Biochemist: The target is a bacterial ArsR family transcriptional regulator, with this sequence: MEAYQVLNALGDPTRRRIIELLGDRPHAVGELAERLPVSRPAVSQHLRVLAESGLVARESVGTRNVYRLDDPGVDALRSWLDGFWTTALTRFAGQAEQESRSPS

The starting binder is a nanobody, numbered sequentially along its chain: EVQLVESGGGLVQPGGSLTLSCAASGFIFKIFAMAWYRQAPGKKRELVAGISPSGLAAWDDSVKGRFTISRDNAKNSVYLQMNSLRAEDTAVYYCARGLIFGLTSDPSVWGQGTLVTVSS

Modelled complex:
Amino acid sequence: MEAYQVLNALGDPTRRRIIELLGDRPHAVGELAERLPVSRPAVSQHLRVLAESGLVARESVGTRNVYRLDDPGVDALRSWLDGFWTTALTRFAGQAEQESRSPS
Amino acid sequence: EVQLVESGGGLVQPGGSLTLSCAASGFIFKIFAMAWYRQAPGKKRELVAGISPSGLAAWDDSVKGRFTISRDNAKNSVYLQMNSLRAEDTAVYYCARGLIFGLTSDPSVWGQGTLVTVSS
């Protein structure tokens, strides 16, 4: 999974909101559509983009498709967030005691 | 289901130390920012310290230099080391889960709280 694909996928605020919801638990498309101010087909299109970037995976449970965060996508997301939080914390609260650069 | 369970509160003398712990379950812990809040009687709940998914920390000015927030992603746990405690630190302390892409200004999940009393 490539970092620029994650960056592009997370540039959209709706996709970021979807990731936050999936951080809680897996969701079906209908559940996500109930929580977002976009149509169900738009949610499905966003999920396709997230899946193509490797951030989410689709799982068939009986007759329903459920989406969840994929383990490799979670690791890539965490690595991306390290850069984001370093900048945000430095401007807001002064400096961190020591930056963490080690994954896992 | 998402849960945060605090522990470690108690009675301590001024100048003393305590470590609060927060055990998290039911969500992908390592991608969320986490925070400690406190609420003294008759006051609004206020942010004490926050910590990013990777361990970068920020503190309210009132506790800077005295409190240290840390996390252990392998144990799904957040800690607050409180040193040089003062009477004004007496409050119920709450563990809170922030947003993935935001600061901890609007927590989505709260623990039940643990009481810290600094004797006067």

Structural biologist: All the structures and binding effects we discuss are computed, not measured.

Biochemist: The first trial pairs F32Y in the binder's CDR1 with F101P in CDR3. How does it fare?

Structural biologist: It comes out behind in the prediction, so the start remains our template, the best design so far. One ring gains a hydroxyl and the other gives way to proline. Neither design is placed reliably on the target, and the two effects can't be separated.

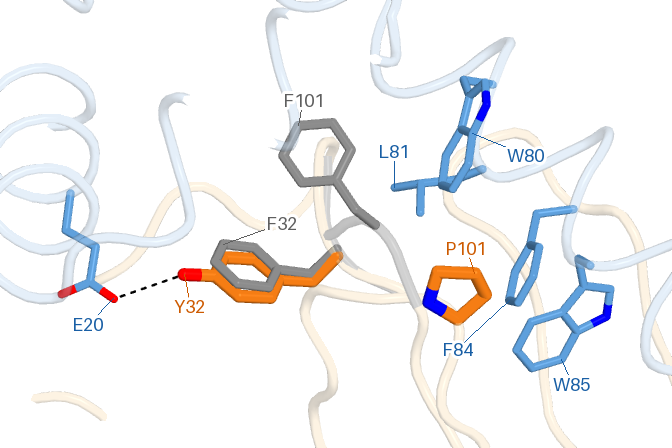
F101P and F32Y near target E20, W80, L81, F84 and W85, with the old binder laid onto the new pose, old side chains gray, new ones orange and target residues blue. Each close-up shows one of several predicted models, with close polar atoms joined by dashes; some don't hold up in repeat predictions, and the text doesn't count them.

Biochemist: What about I100N, in CDR3?

Structural biologist: The calculation disfavors it. A branched hydrocarbon becomes a polar amide, which is generally harder to bury, but the binding geometry is too uncertain to name a lost contact.

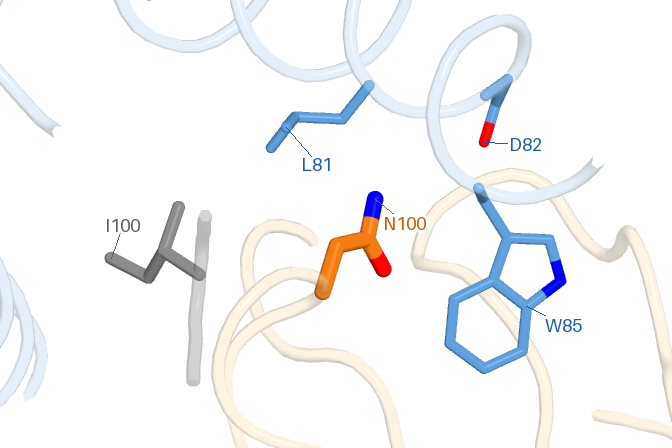
I100N near target L81, D82 and W85, with the old binder laid onto the new pose.

Biochemist: And I28T, in CDR1?

Structural biologist: That variant is predicted to bind worse. Threonine keeps isoleucine's branching but is smaller and more polar. Nonpolar bulk may matter here, though there is no dependable model of the complex to show it.

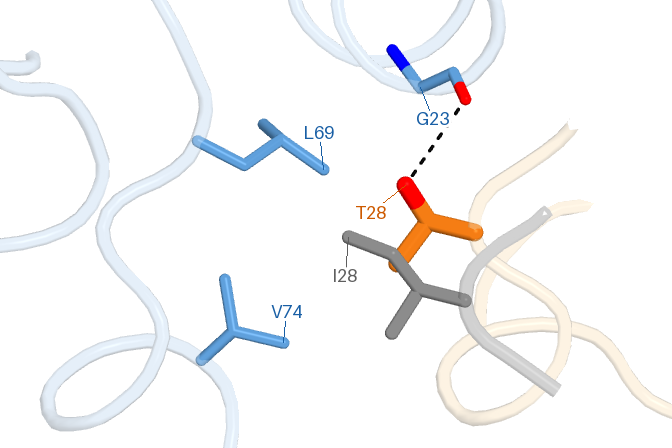
I28T beside target G23, L69 and V74.

Biochemist: What does F32L do in the same loop?

Structural biologist: It falls behind the template in the prediction. Leucine is still hydrophobic, so the size or flatness of the ring may count. The contacts remain unresolved.

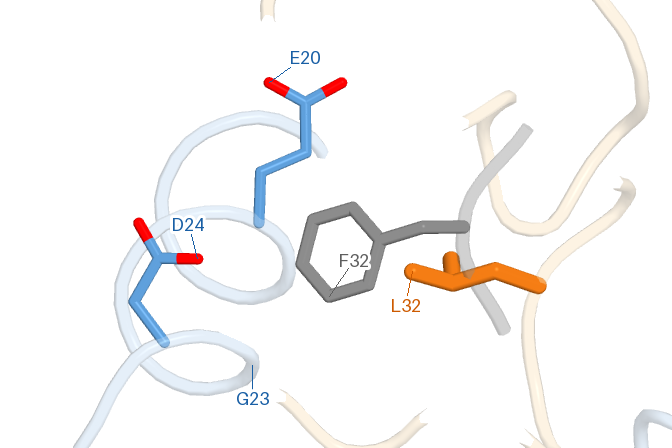
F32L beside target E20, G23 and D24.

Biochemist: Back in CDR3, how does I100Q compare?

Structural biologist: It is disfavored by the calculation. Glutamine reaches farther than asparagine, yet both amides lose to isoleucine. That suggests a preference for a nonpolar side chain, even with the binder's placement unsettled.

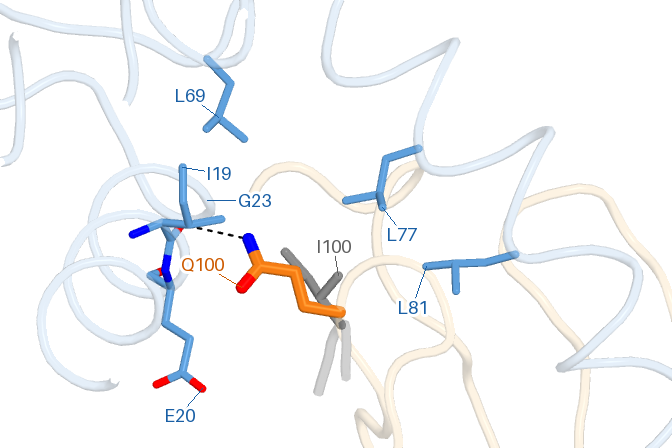
I100Q among target I19, E20, G23, L69, L77 and L81.

Biochemist: And G26A, in CDR1?

Structural biologist: The prediction is about level, and the template stays as it is. An added methyl group seems tolerated, but I can't say whether it meets the target.

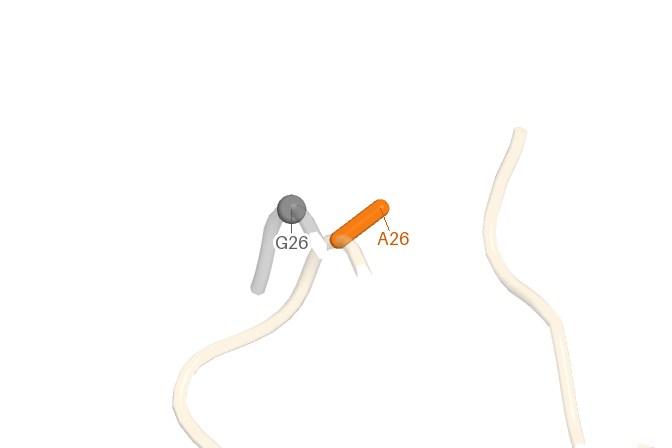
G26A, with no target residue close enough to be drawn.

Biochemist: What happens with P53D, in CDR2?

Structural biologist: Predicted binding gets worse. Aspartate removes proline's backbone restraint and adds a negative charge. Either could be costly, and neither complex is defined well enough to decide.

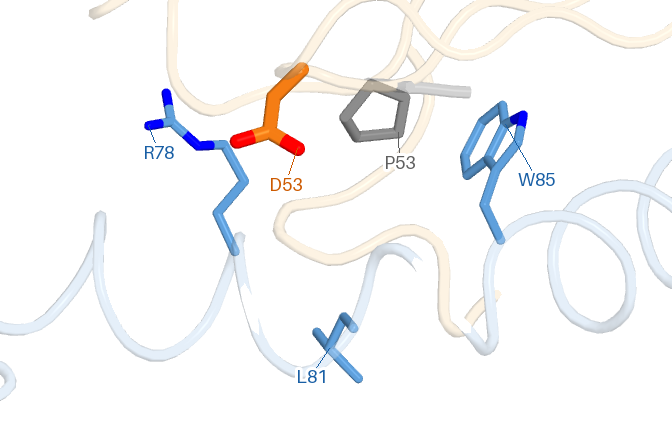
P53D near target R78, L81 and W85.

Biochemist: How about T104P, in CDR3?

Structural biologist: It comes out ahead in the prediction and becomes the template. The previously uncertain binder now has a well-defined position, with its P104 against the target's helical residues W85, A88 and L89. Proline's nonpolar ring plausibly suits that hydrophobic patch while also stiffening the loop.

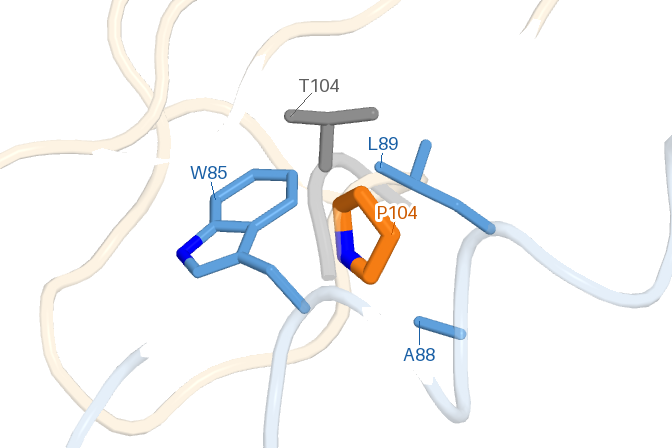
T104P near target W85, A88 and L89, with the old binder laid onto the new pose.

Biochemist: On that template, what do F27S in CDR1 and I100P in CDR3 do together?

Structural biologist: The pair is predicted to bind far worse. In the template, binder F27 rests against target D24, and binder I100 against target I19, E20 and L81. The variant can't be placed reliably. Serine removes a ring, and proline removes a backbone hydrogen-bond donor, so either edit could be responsible.

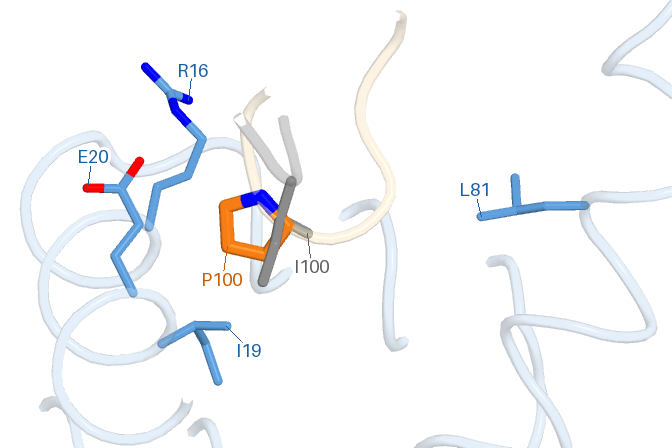
I100P near target R16, I19, E20 and L81.

Biochemist: What about P53L, in CDR2?

Structural biologist: The calculation strongly disfavors it. Binder P53 lies against target R78, whereas with leucine the binding arrangement becomes uncertain. In this template, the loop may depend on proline's compact shape or rigidity.

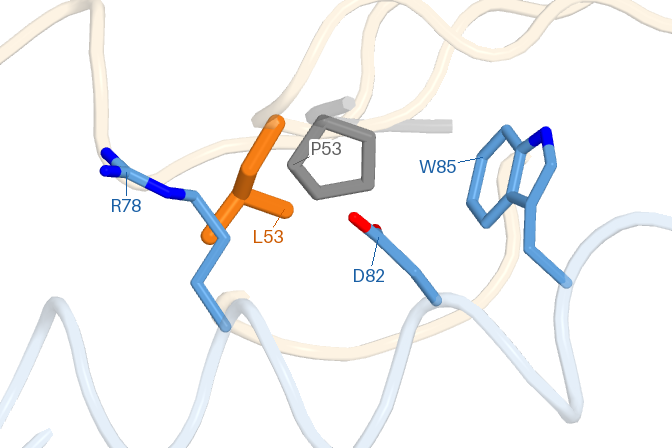
P53L near target R78, D82 and W85.

Biochemist: And W59Y in CDR2, combined with P104G in CDR3?

Structural biologist: Together they come out behind in the prediction. Binder W59 only grazes target F92 and G94, while binder P104 covers the patch around target W85. The variant has no clear placement. Losing proline is a plausible cause, but this trial doesn't isolate it.

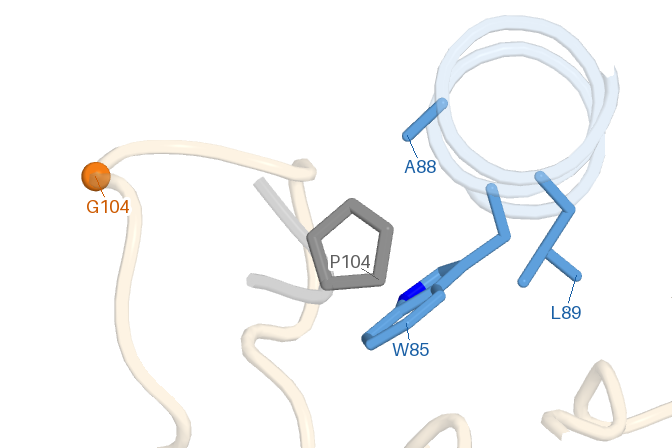
P104G near target W85, A88 and L89, with the variant laid onto the earlier design's pose.

Biochemist: How does P53M in CDR2 fare with F101P in CDR3?

Structural biologist: That combination is expected to bind worse, and its contacts are uncertain. It replaces both the proline against target R78 and a ring nestled among target L10, R16, I19, E20, L77, W80 and L81. Proline probably can't fill that largely hydrophobic site, though the methionine may contribute too.

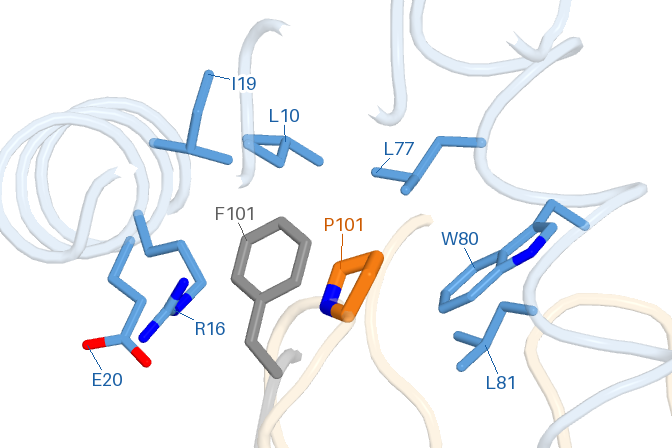
F101P among target L10, R16, I19, E20, L77, W80 and L81.

Biochemist: What does F27Y do in CDR1?

Structural biologist: It is disfavored by the calculation. Phenylalanine contacts target D24, and adding just a hydroxyl leaves the complex poorly defined. The contacts don't explain why.

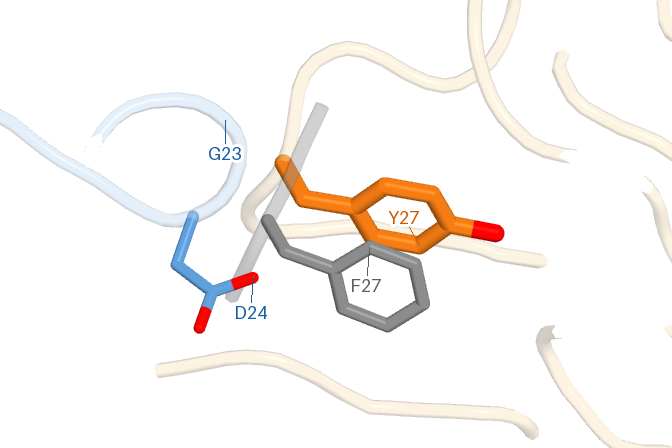
F27Y beside target G23 and D24.

Biochemist: And G98P, in CDR3?

Structural biologist: It comes out far ahead in the prediction and joins T104P in the template. Glycine has no consistent target contact, and proline only brushes target W85, so I infer that it mainly restrains the loop in a useful shape. Elsewhere, target R78 gains backbone hydrogen bonds with binder K30 and P53, and trades packing against binder P53 for I31. Binder K30 loses its salt bridge to target D75.

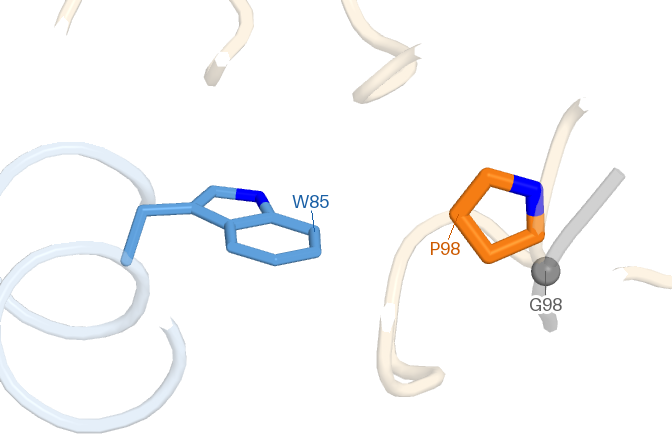
G98P beside target W85.

Biochemist: What comes of S52N, in CDR2?

Structural biologist: Predicted binding is far worse. Asparagine keeps serine's contact with target W85 and adds a hydrogen bond to target D82, but the binder shifts. Despite some new packing elsewhere, its I28 leaves target L69, and its K30 loses both contact with target V74 and the backbone hydrogen bond to target R78. The larger side chain may gain its bond at CDR1's expense.

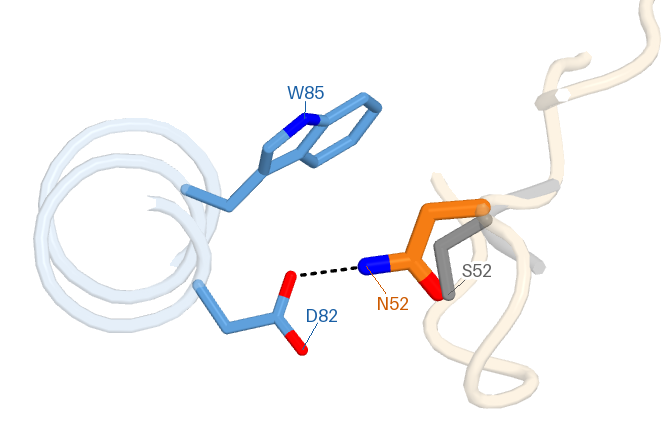
S52N near target D82 and W85, with the old binder laid onto the new pose.

Biochemist: How about R97K, at the base of CDR3?

Structural biologist: It lands far behind in the prediction. Both side chains form a salt bridge with target D24, so charge alone seems insufficient. The backbone hydrogen bond between binder P53 and target R78 disappears, hinting that arginine helps position the loops, but the contacts don't fully explain so large a drop.

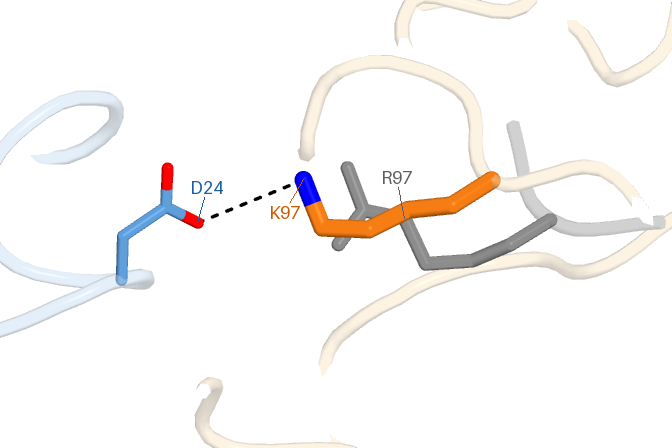
R97K beside target D24.

Biochemist: What about P53L in CDR2 together with P107V in CDR3?

Structural biologist: The calculation favors the pair, and both edits enter the template. At binder position 53, proline touches target W85 and makes a backbone hydrogen bond to target R78; leucine instead lies against target R78, L81 and W85. Neither residue at binder position 107 consistently meets the target. New backbone hydrogen bonds link binder S54 to target D82 and binder I100 to target W85, while binder F101 loses contact with target L77.

Leucine looks suited to this partly hydrophobic surface, yet P53L alone is strongly disfavored on the earlier template. The difference could come from G98P, P107V or both, so neither new edit gets sole credit.

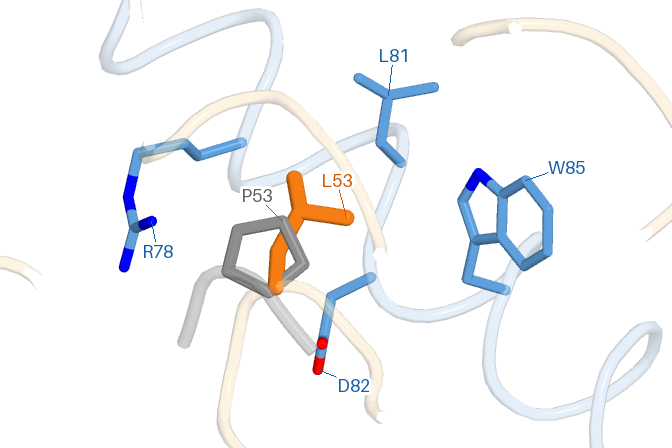
P53L near target R78, L81, D82 and W85.

Biochemist: How does P104G, in CDR3, do by itself?

Structural biologist: It is predicted to bind worse. Proline now contacts target W85, A88, L89 and F92, whereas glycine just skims W85. Binder I31 also loses target V74, and binder S105 loses target F92. With threonine and glycine both trailing proline, its nonpolar surface, its rigidity or both appear useful.

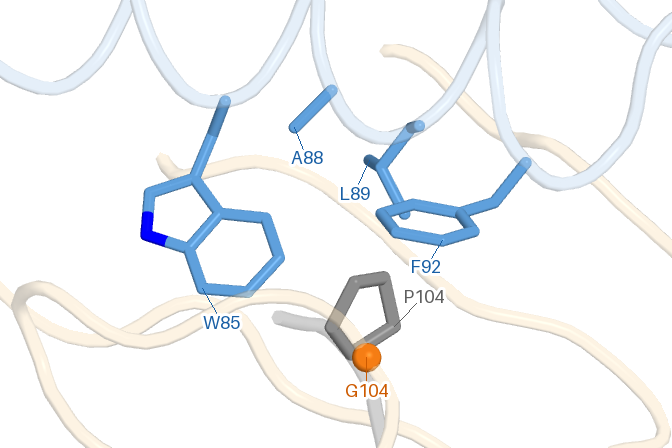
P104G near target W85, A88, L89 and F92.

Biochemist: And F27T, in CDR1?

Structural biologist: The prediction puts it behind the template. Threonine exchanges the ring's contact with target D24 for a hydrogen bond to the backbone of target G23, which apparently doesn't compensate. Since tyrosine also trails, this position seems to prefer a wholly nonpolar ring.

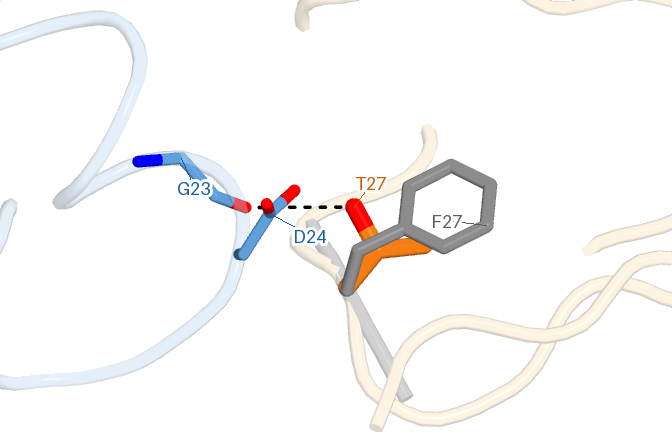
F27T beside target G23 and D24.

Biochemist: Which design is best overall?

Structural biologist: The one carrying P53L, G98P, T104P and P107V. It is predicted to bind far better than the start, with a confidently modelled interface. Its sequence is: EVQLVESGGGLVQPGGSLTLSCAASGFIFKIFAMAWYRQAPGKKRELVAGISLSGLAAWDDSVKGRFTISRDNAKNSVYLQMNSLRAEDTAVYYCARPLIFGLPSDVSVWGQGTLVTVSS

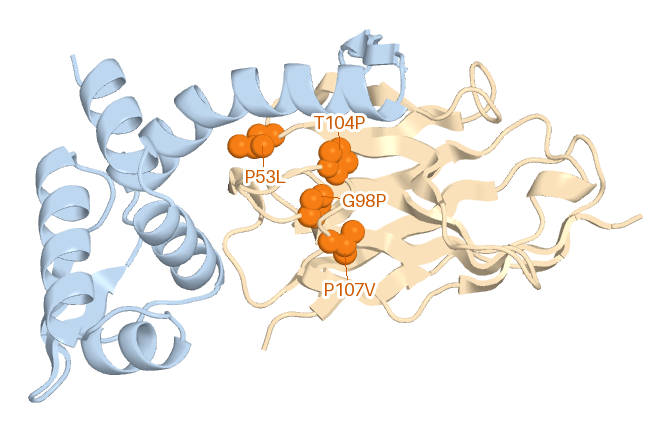
The whole final complex, with the target pale blue, the binder pale orange and side chains that differ from the start as orange spheres.

Biochemist: So what does this target want from a binder?

Structural biologist: The predictions favor a restrained, hydrophobic CDR3 against the target's helices. Binder I100 supplies branched nonpolar bulk and F101 an aromatic ring around target I19 and L81, and both make backbone hydrogen bonds to target E20. Proline is favored at binder positions 98 and 104, beside target W85. Leucine at binder position 53 joins that surface, but is favored only in the design that also has P98 and V107.

Near target G23 and D24, the calculations prefer phenylalanine at binder positions 27 and 32, isoleucine at 28 and arginine at 97. In CDR2, they prefer a small serine at 52. Binder G55, L56, A57 and W59 also meet the target's Q95 to E99 stretch, though no trial isolates their contribution.

The predictions argue against polar replacements at binder positions 27, 28 and 100, glycine at 98 or 104, asparagine at 52 and lysine at 97. They favor preserving nonpolar packing and loop shape over gaining a single hydrogen bond or merely keeping a charge.